# Substitutions in a minibinder against a Serratia YmgB/AriR family protein

The most distinctive residue of this site was a phenylalanine, set on a helical surface near a methionine, a glutamate and an arginine. It belonged to the target, a biofilm development regulator of the YmgB/AriR family from Serratia, which was paired with an 85-residue minibinder. All structures and outcomes here were computed, with no affinity measurements behind them.

Target sequence: MSIHYLTDSETQNLEKVSTVLGRCVIDLLVRKRIVNTDNILSQIVAEMEKASDNDEFQLYRDTLEFVGTLSK

Starting binder: MSRRAKIIEILLGLLDTYIKMGNKGKAKVVIRLIKRLLKKLEEEEEEEEEEEAEELKRALIEAVRRFKEVFPEDAPEVEEILADL

The two are predicted to dock like this:
């Protein structure tokens, strides 16, 4: 998957989304769970349940929607 | 609206997107997530906000009906997912 043409706003949001996604993958690896899209979506939902403010919640929502629209 | 209910609404939107895209695999994942969250919502909300949970349950059932129209070969699988709902 590559990102070819994005606005500055989309690039900033993607960087934040990538950070969240990286944490989700790390959490899965630490818990010795399979890293796949299904588990990543589940992990993002778990983080959304814990989100402490609306900005954090929105970031997880953006991450969920980004991952949800990738491949397959 | 509770946090979990907001998440279910977001997932219902994503489910609709997956159905329209023809991505039955991801659609089924989202159906399972929504069902799990609905069960948790019903447990936490018990008697106080049952109307919210029932509205979301009805929305899931309707979305699954549309899923079955688009992907009839997967109808038995999603029926099983909803069986304990």
């Amino acid at each position: 998957m590559s990102i070819h043409y994005l606005t500055d706003s989309e690039t900033q949001n993607l960087e934040k989304v990538s950070t969240v996604l990286g944490r989700c993958v790390i959490d899965l690896l630490v818990r010795k769970r399979i890293v796949n899209t299904d588990n990543i979506l589940s992990q993002i939902v778990a983080e959304m349940e814990k989100a402490s403010d609306n900005d954090e919640f929105q970031l997880y929502r953006d991450t969920l929607e980004f991952v949800g629209t990738l491949s397959k | 609206m509770s946090r979990r209910a907001k998440i279910i609404e977001i997932l219902l939107g994503l489910l609709d997107t997956y159905i329209k895209m023809g991505n039955k695999g991801k659609a089924k994942v989202v159906i399972r997530l929504i069902k799990r969250l609905l069960k948790k919502l019903e447990e936490e909300e018990e008697e106080e906000e049952e109307e919210e949970a029932e509205e979301l349950k009805r929305a899931l059932i309707e979305a699954v009906r549309r899923f079955k129209e688009v992907f009839p070969e997967d109808a038995p699988e999603v029926e099983e997912i909803l069986a304990d709902l």

In the starting model, binder helix 1 ran from the target's Phe57 and Glu49 past Val45 to Gly68, while helix 2 covered the target's Thr37, Asp38, Leu41 and Ser42. Each variant was made from, and compared with, the best design up to that point, called the baseline.

## R3D

The binder's Arg3, early in helix 1, lay against the target's Glu49, Ala51 and Phe57 and hydrogen-bonded to the Ala51 backbone. Changing it to aspartate produced a large predicted loss, and the binder could no longer be placed reliably. Aspartate probably lacked the reach for those contacts, and its charge may have repelled the target's Glu49.

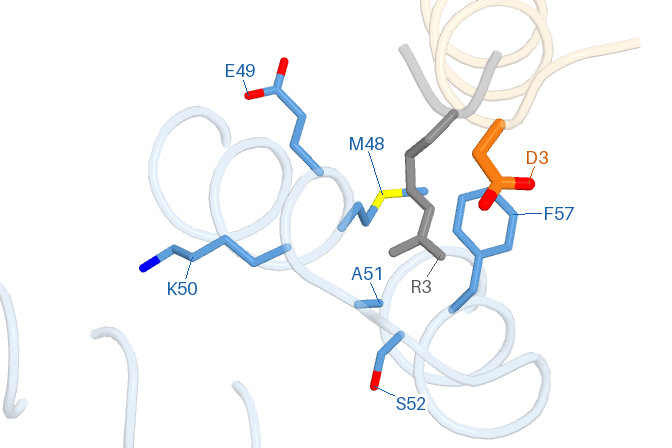
R3D near target Glu49, Ala51 and Phe57, with the old side chain gray, the new one orange and target residues blue. Only one of the repeated predictions is pictured each time, with dashes for its possible hydrogen bonds; a bond that most other predictions lack is treated as absent in the text.

## R4A, I10L, K26P and V29F

In binder helix 1, Arg4 formed a salt bridge with target Glu49, and Ile10 touched target Phe57 and Arg61. In helix 2, Lys26 met the target's Thr37 and Ser71 backbone, and Val29 its Asp38. With all four replaced, the variant underperformed in silico.

Leu10 kept the same partners and Phe29 added target Leu41, but Ala4 and Pro26 made no lasting contact. The missing salt bridge or a proline-strained helix could have been responsible, though neither was tested separately.

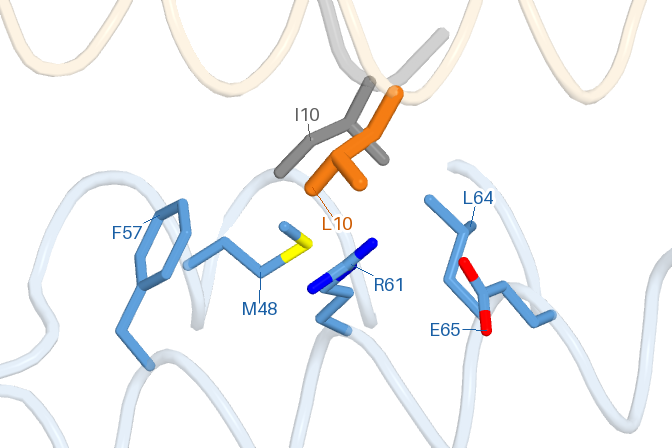
I10L beside target Met48, Phe57 and Arg61.

## L11F

Leu11, in binder helix 1, rested on the target's Val45. With phenylalanine there, predicted affinity was far lower, and no trustworthy model of the complex emerged. The rigid aromatic ring may have been too bulky for a space that suited leucine.

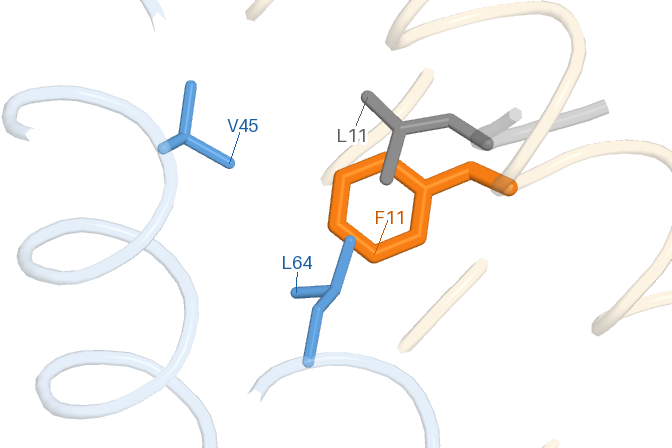
L11F with target Val45 and Leu64.

## R3K

Lysine replaced the binder's Arg3, the neighbor of target Glu49, Ala51 and Phe57. The substitution was predicted to be harmless but was not adopted. Lys3 still lay against Glu49 and Phe57 and hydrogen-bonded to the backbones of Glu49 and Ala51. A long aliphatic stem with a positive, hydrogen-donating tip seemed to be what mattered.

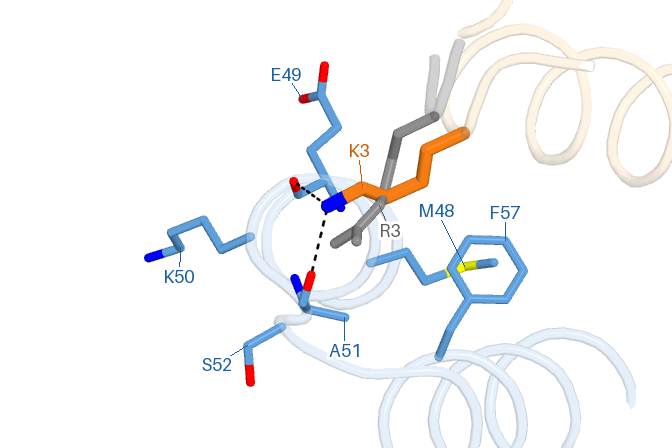
R3K among target Glu49, Ala51 and Phe57.

## G25H

Gly25, in binder helix 2, had no persistent contact with the target. The histidine variant outperformed the starting design in silico and became the baseline.

His25 hydrogen-bonded to target Asp38, and the binder's Lys26 gained a salt bridge to the same carboxylate. Supplying that acid with polar partners probably helped, and removing a flexible glycine may also have steadied the helix.

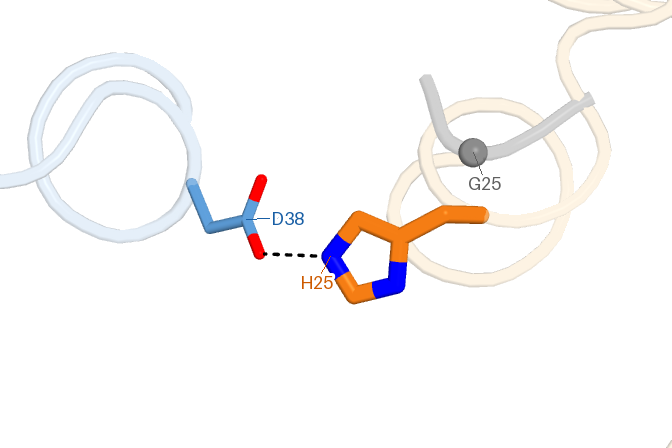
G25H opposite target Asp38.

## M21R and K26L

Met21, at the end of binder helix 1, only grazed target Ser71. The binder's Lys26 now had a hydrogen bond to target Thr37 as well as its salt bridge to Asp38. Replacing them with arginine and leucine gave a predicted gain, and both substitutions were carried forward.

Arg21 touched target Thr69 and hydrogen-bonded to its backbone, Leu26 settled against target Thr37, and the binder's Asn23 reached target Lys72. The new contacts apparently outweighed the lysine's polar bonds, although the credit could not be divided between the two substitutions.

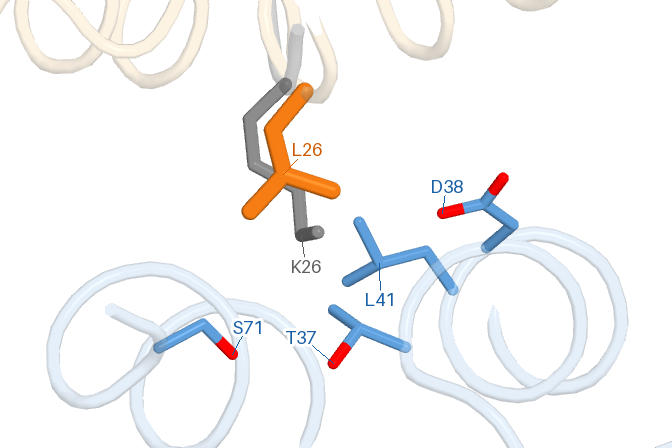
K26L near target Thr37, Asp38, Leu41 and Ser71.

## I10V

The binder's Ile10, which in this baseline leaned on target Arg61, was shortened to valine. Predicted affinity was about the same, so the baseline stood. Val10 touched the target's Arg61, Leu64 and Glu65, suggesting that a smaller branched hydrophobic residue could do the same job.

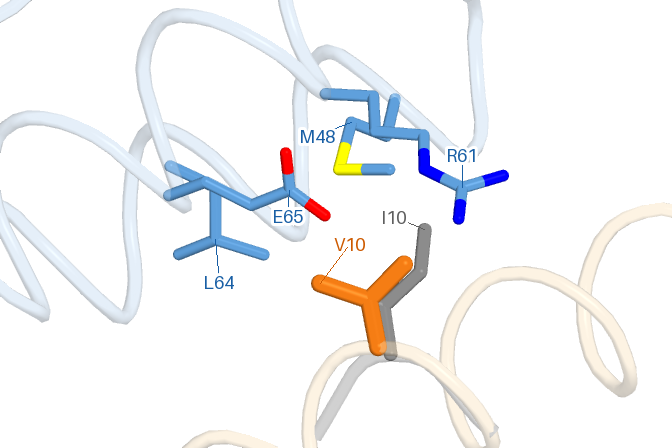
I10V facing target Arg61, Leu64 and Glu65.

## L26A

Alanine took the place of the binder's Leu26, which sat against target Thr37. The result was a far poorer predicted binder. Ala26 made no stable contact, and neighboring His25 lost its hydrogen bond to target Asp38. A longer side chain here probably helped seat this whole stretch of helix 2.

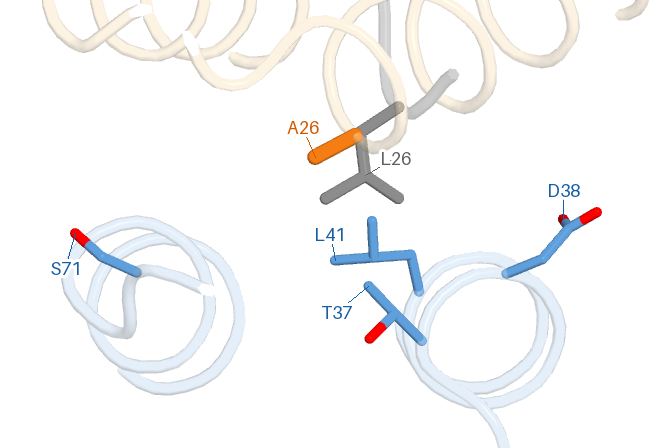
L26A with target Thr37, Asp38, Leu41 and Ser71.

## K6E

Lys6, in binder helix 1, just brushed target Phe57. Reversing its charge brought neither a predicted gain nor a loss, and lysine stayed. Glu6 lay against Phe57 and formed a salt bridge with target Arg61, while the binder's Arg3 lost its packing against target Glu49. These changes may have canceled out, and exposed salt bridges often add little.

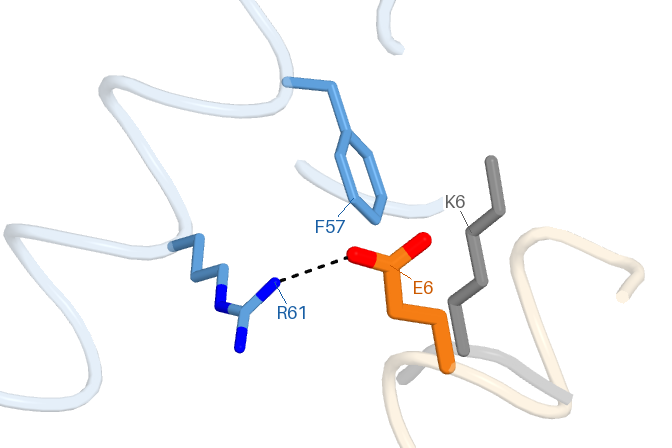
K6E next to target Phe57 and Arg61.

## R4K

The binder's Arg4, the salt-bridge partner of target Glu49, became lysine. This variant performed on a par with the baseline in silico and was not retained. Lys4 made only marginal contact with Glu49, so the bridge looked dispensable, at least while a positive charge remained nearby.

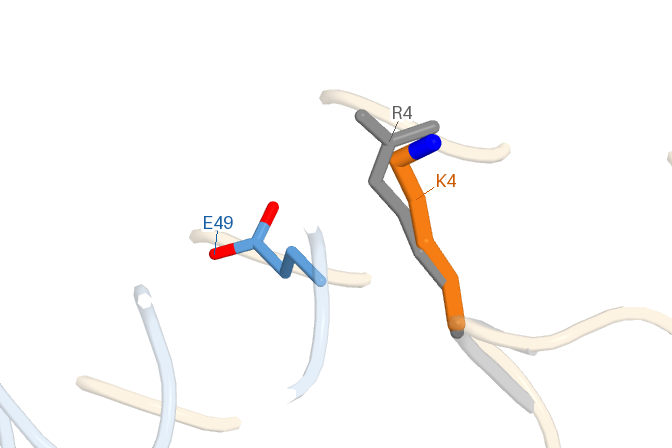
R4K beside target Glu49.

## R3A and L26K

Alanine replaced the binder's Arg3, which touched target Glu49, Ala51 and Phe57, while Leu26, on target Thr37, reverted to lysine. The pair was predicted to be very harmful, leaving no dependable binding arrangement. Since earlier baselines had accommodated Lys26, the truncation at position 3 was the likelier cause, but this variant did not isolate it.

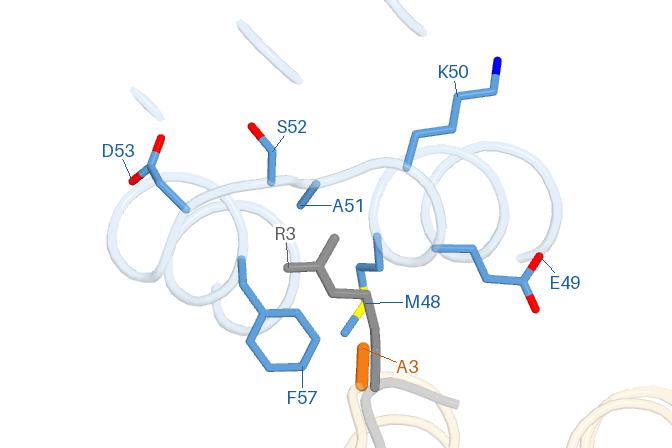
R3A near target Glu49, Ala51 and Phe57.

## R3G, Y18W, L33F and L37Q

This variant changed Arg3, beside target Glu49, Ala51 and Phe57, and three other binder residues. Tyr18 in helix 1 touched target Gly68 and hydrogen-bonded to its backbone. In helix 2, Leu33 covered target Leu41 and Ser42, and Leu37 covered target Val45 and Glu49.

The combination badly underperformed in silico, and its placement was too uncertain to show contacts. Losing the side chain at position 3 was a plausible cause, but extra bulk at 33 or polarity at 37 could also have contributed.

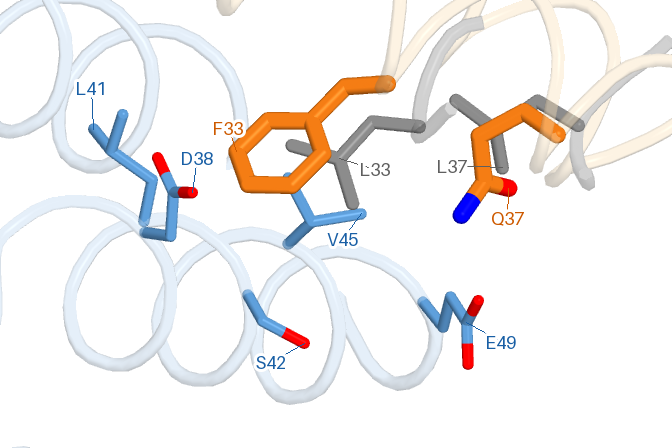
L33F and L37Q along target Leu41, Ser42, Val45 and Glu49.

## I7T, I10V, Y18W and E49K

In binder helix 1, Ile7 contacted the target's Val45, Met48, Glu49 and Phe57, Ile10 its Arg61, and Tyr18 its Gly68. The binder's own Glu49, in helix 3, had no regular target partner. Together the four substitutions were predicted to be helpful, and all entered the baseline.

Thr7 touched only target Met48, while Val10 met Met48, Phe57 and Arg61. Trp18 lay on target Gly68 without the tyrosine's hydrogen bond, and Lys49 stayed out of the interface. The binder's Leu26 and Val29 gained contacts with target Ser71 and Leu41, respectively, but Arg21 lost its hydrogen bond.

These contacts did not clearly explain the improvement. A broad indole ring may have suited the flat surface at a glycine, but no single substitution could be credited, and I10V alone had been neutral.

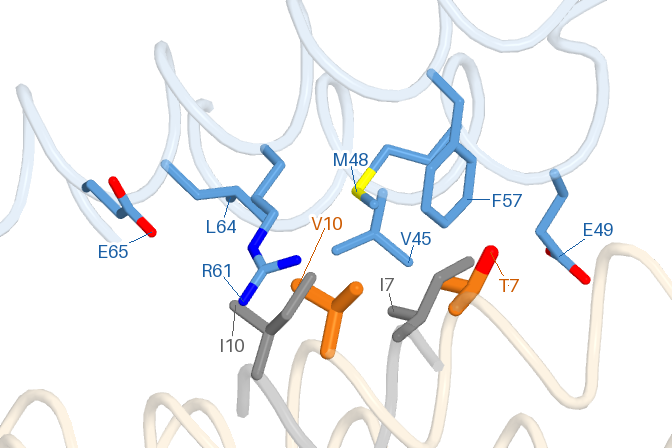
I7T and I10V with target Met48, Glu49, Phe57 and Arg61.

## R21M

The binder's Arg21, by now only skimming target Thr69, was returned to methionine. Predicted affinity hardly moved, and arginine was kept. Met21 had just a glancing contact with target Gly68, so this position seemed to contribute little in this background.

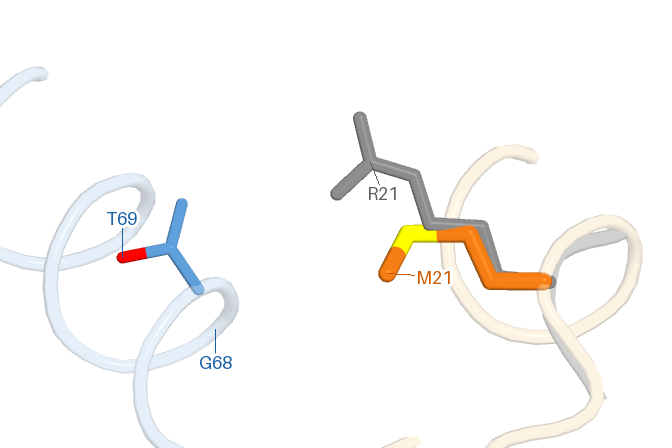
R21M by target Gly68 and Thr69.

## R3V, T7V, L11M and L26Q

The binder's Arg3 touched target Met48, Glu49 and Phe57 and bonded to the Ala51 backbone. Thr7 met target Met48, Leu11 met target Val45, and Leu26 now lay on target Gly68 and Ser71. Substituting all four caused a large predicted loss, with no credible docked structure. Positions 3, 11 and 26 had each been sensitive to a single substitution, so any of them might have been responsible.

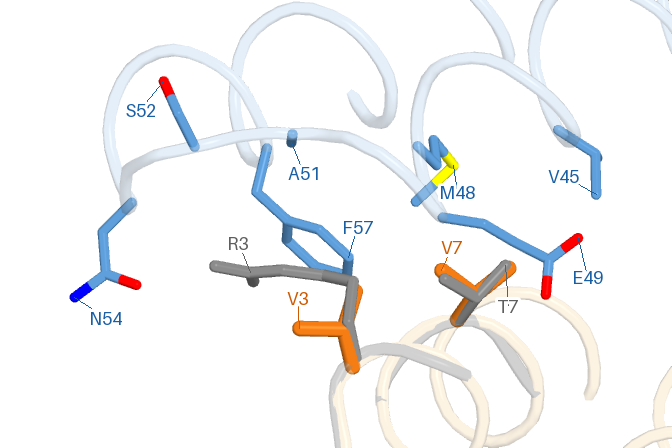
R3V and T7V, overlaid on the earlier design's pose, near target Met48, Glu49, Ala51 and Phe57.

## K6R, T7I, K24A and E50Q

The binder's Lys6 rested on target Phe57 and its Thr7 on target Met48, whereas Lys24 in helix 2 and Glu50 in helix 3 had no consistent target contacts. The four substitutions were predicted to be harmless as a set, and the baseline was unchanged.

Arg6 kept the Phe57 contact and hydrogen-bonded to target Asn54, and Ile7 regained target Glu49 and Phe57. Ala24 and Gln50 remained uninvolved. The added contacts brought no predicted benefit, for reasons the model did not reveal.

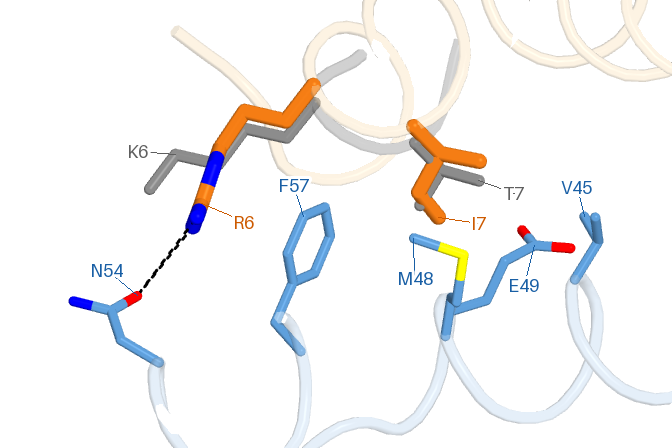
T7I and K6R with target Met48, Glu49, Asn54 and Phe57.

## The resulting design and what the predictions favored

The best design carried I7T, I10V, Y18W, M21R, G25H, K26L and E49K. It was a far better predicted binder than the start, and its interface was modeled with confidence.

Final binder: MSRRAKTIEVLLGLLDTWIKRGNKHLAKVVIRLIKRLLKKLEEEEEEEKEEEAEELKRALIEAVRRFKEVFPEDAPEVEEILADL

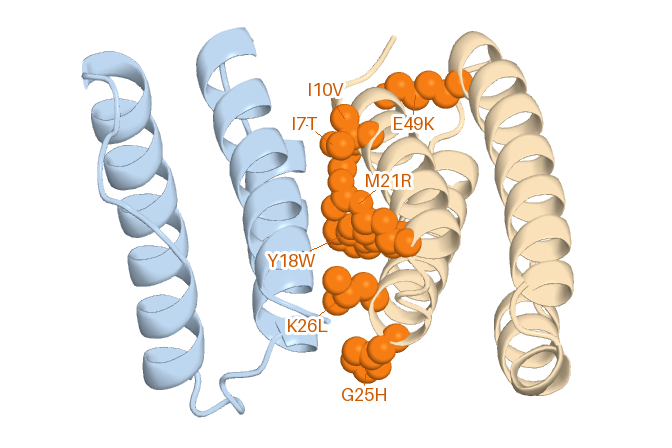
The final complex, with the target pale blue, the binder pale orange and side chains that differ from the start as orange spheres.

At one end of the site, the predictions favored a long, positive side chain at binder position 3, arginine or lysine, lying along the target's Glu49 and Phe57 and bonding to its Ala51 backbone. At the other end, they favored histidine at 25 as a partner for target Asp38, supported by a substantial side chain such as leucine at 26.

The rest of the modeled interface was mostly nonpolar packing. Branched residues at binder positions 7 and 10 covered the patch around target Met48 and Phe57, Leu11 and Leu14 met target Val45 and Leu64, Val29 and Leu33 met target Leu41, and an aromatic ring at 18 lay over target Gly68. Binder positions 4, 6 and 21 tolerated the single substitutions tried.

The predictions argued most clearly against aspartate at 3, phenylalanine at 11 and alanine at 26. Other short residues at 3, and proline or glutamine at 26, also looked worth avoiding, although they appeared only alongside other substitutions.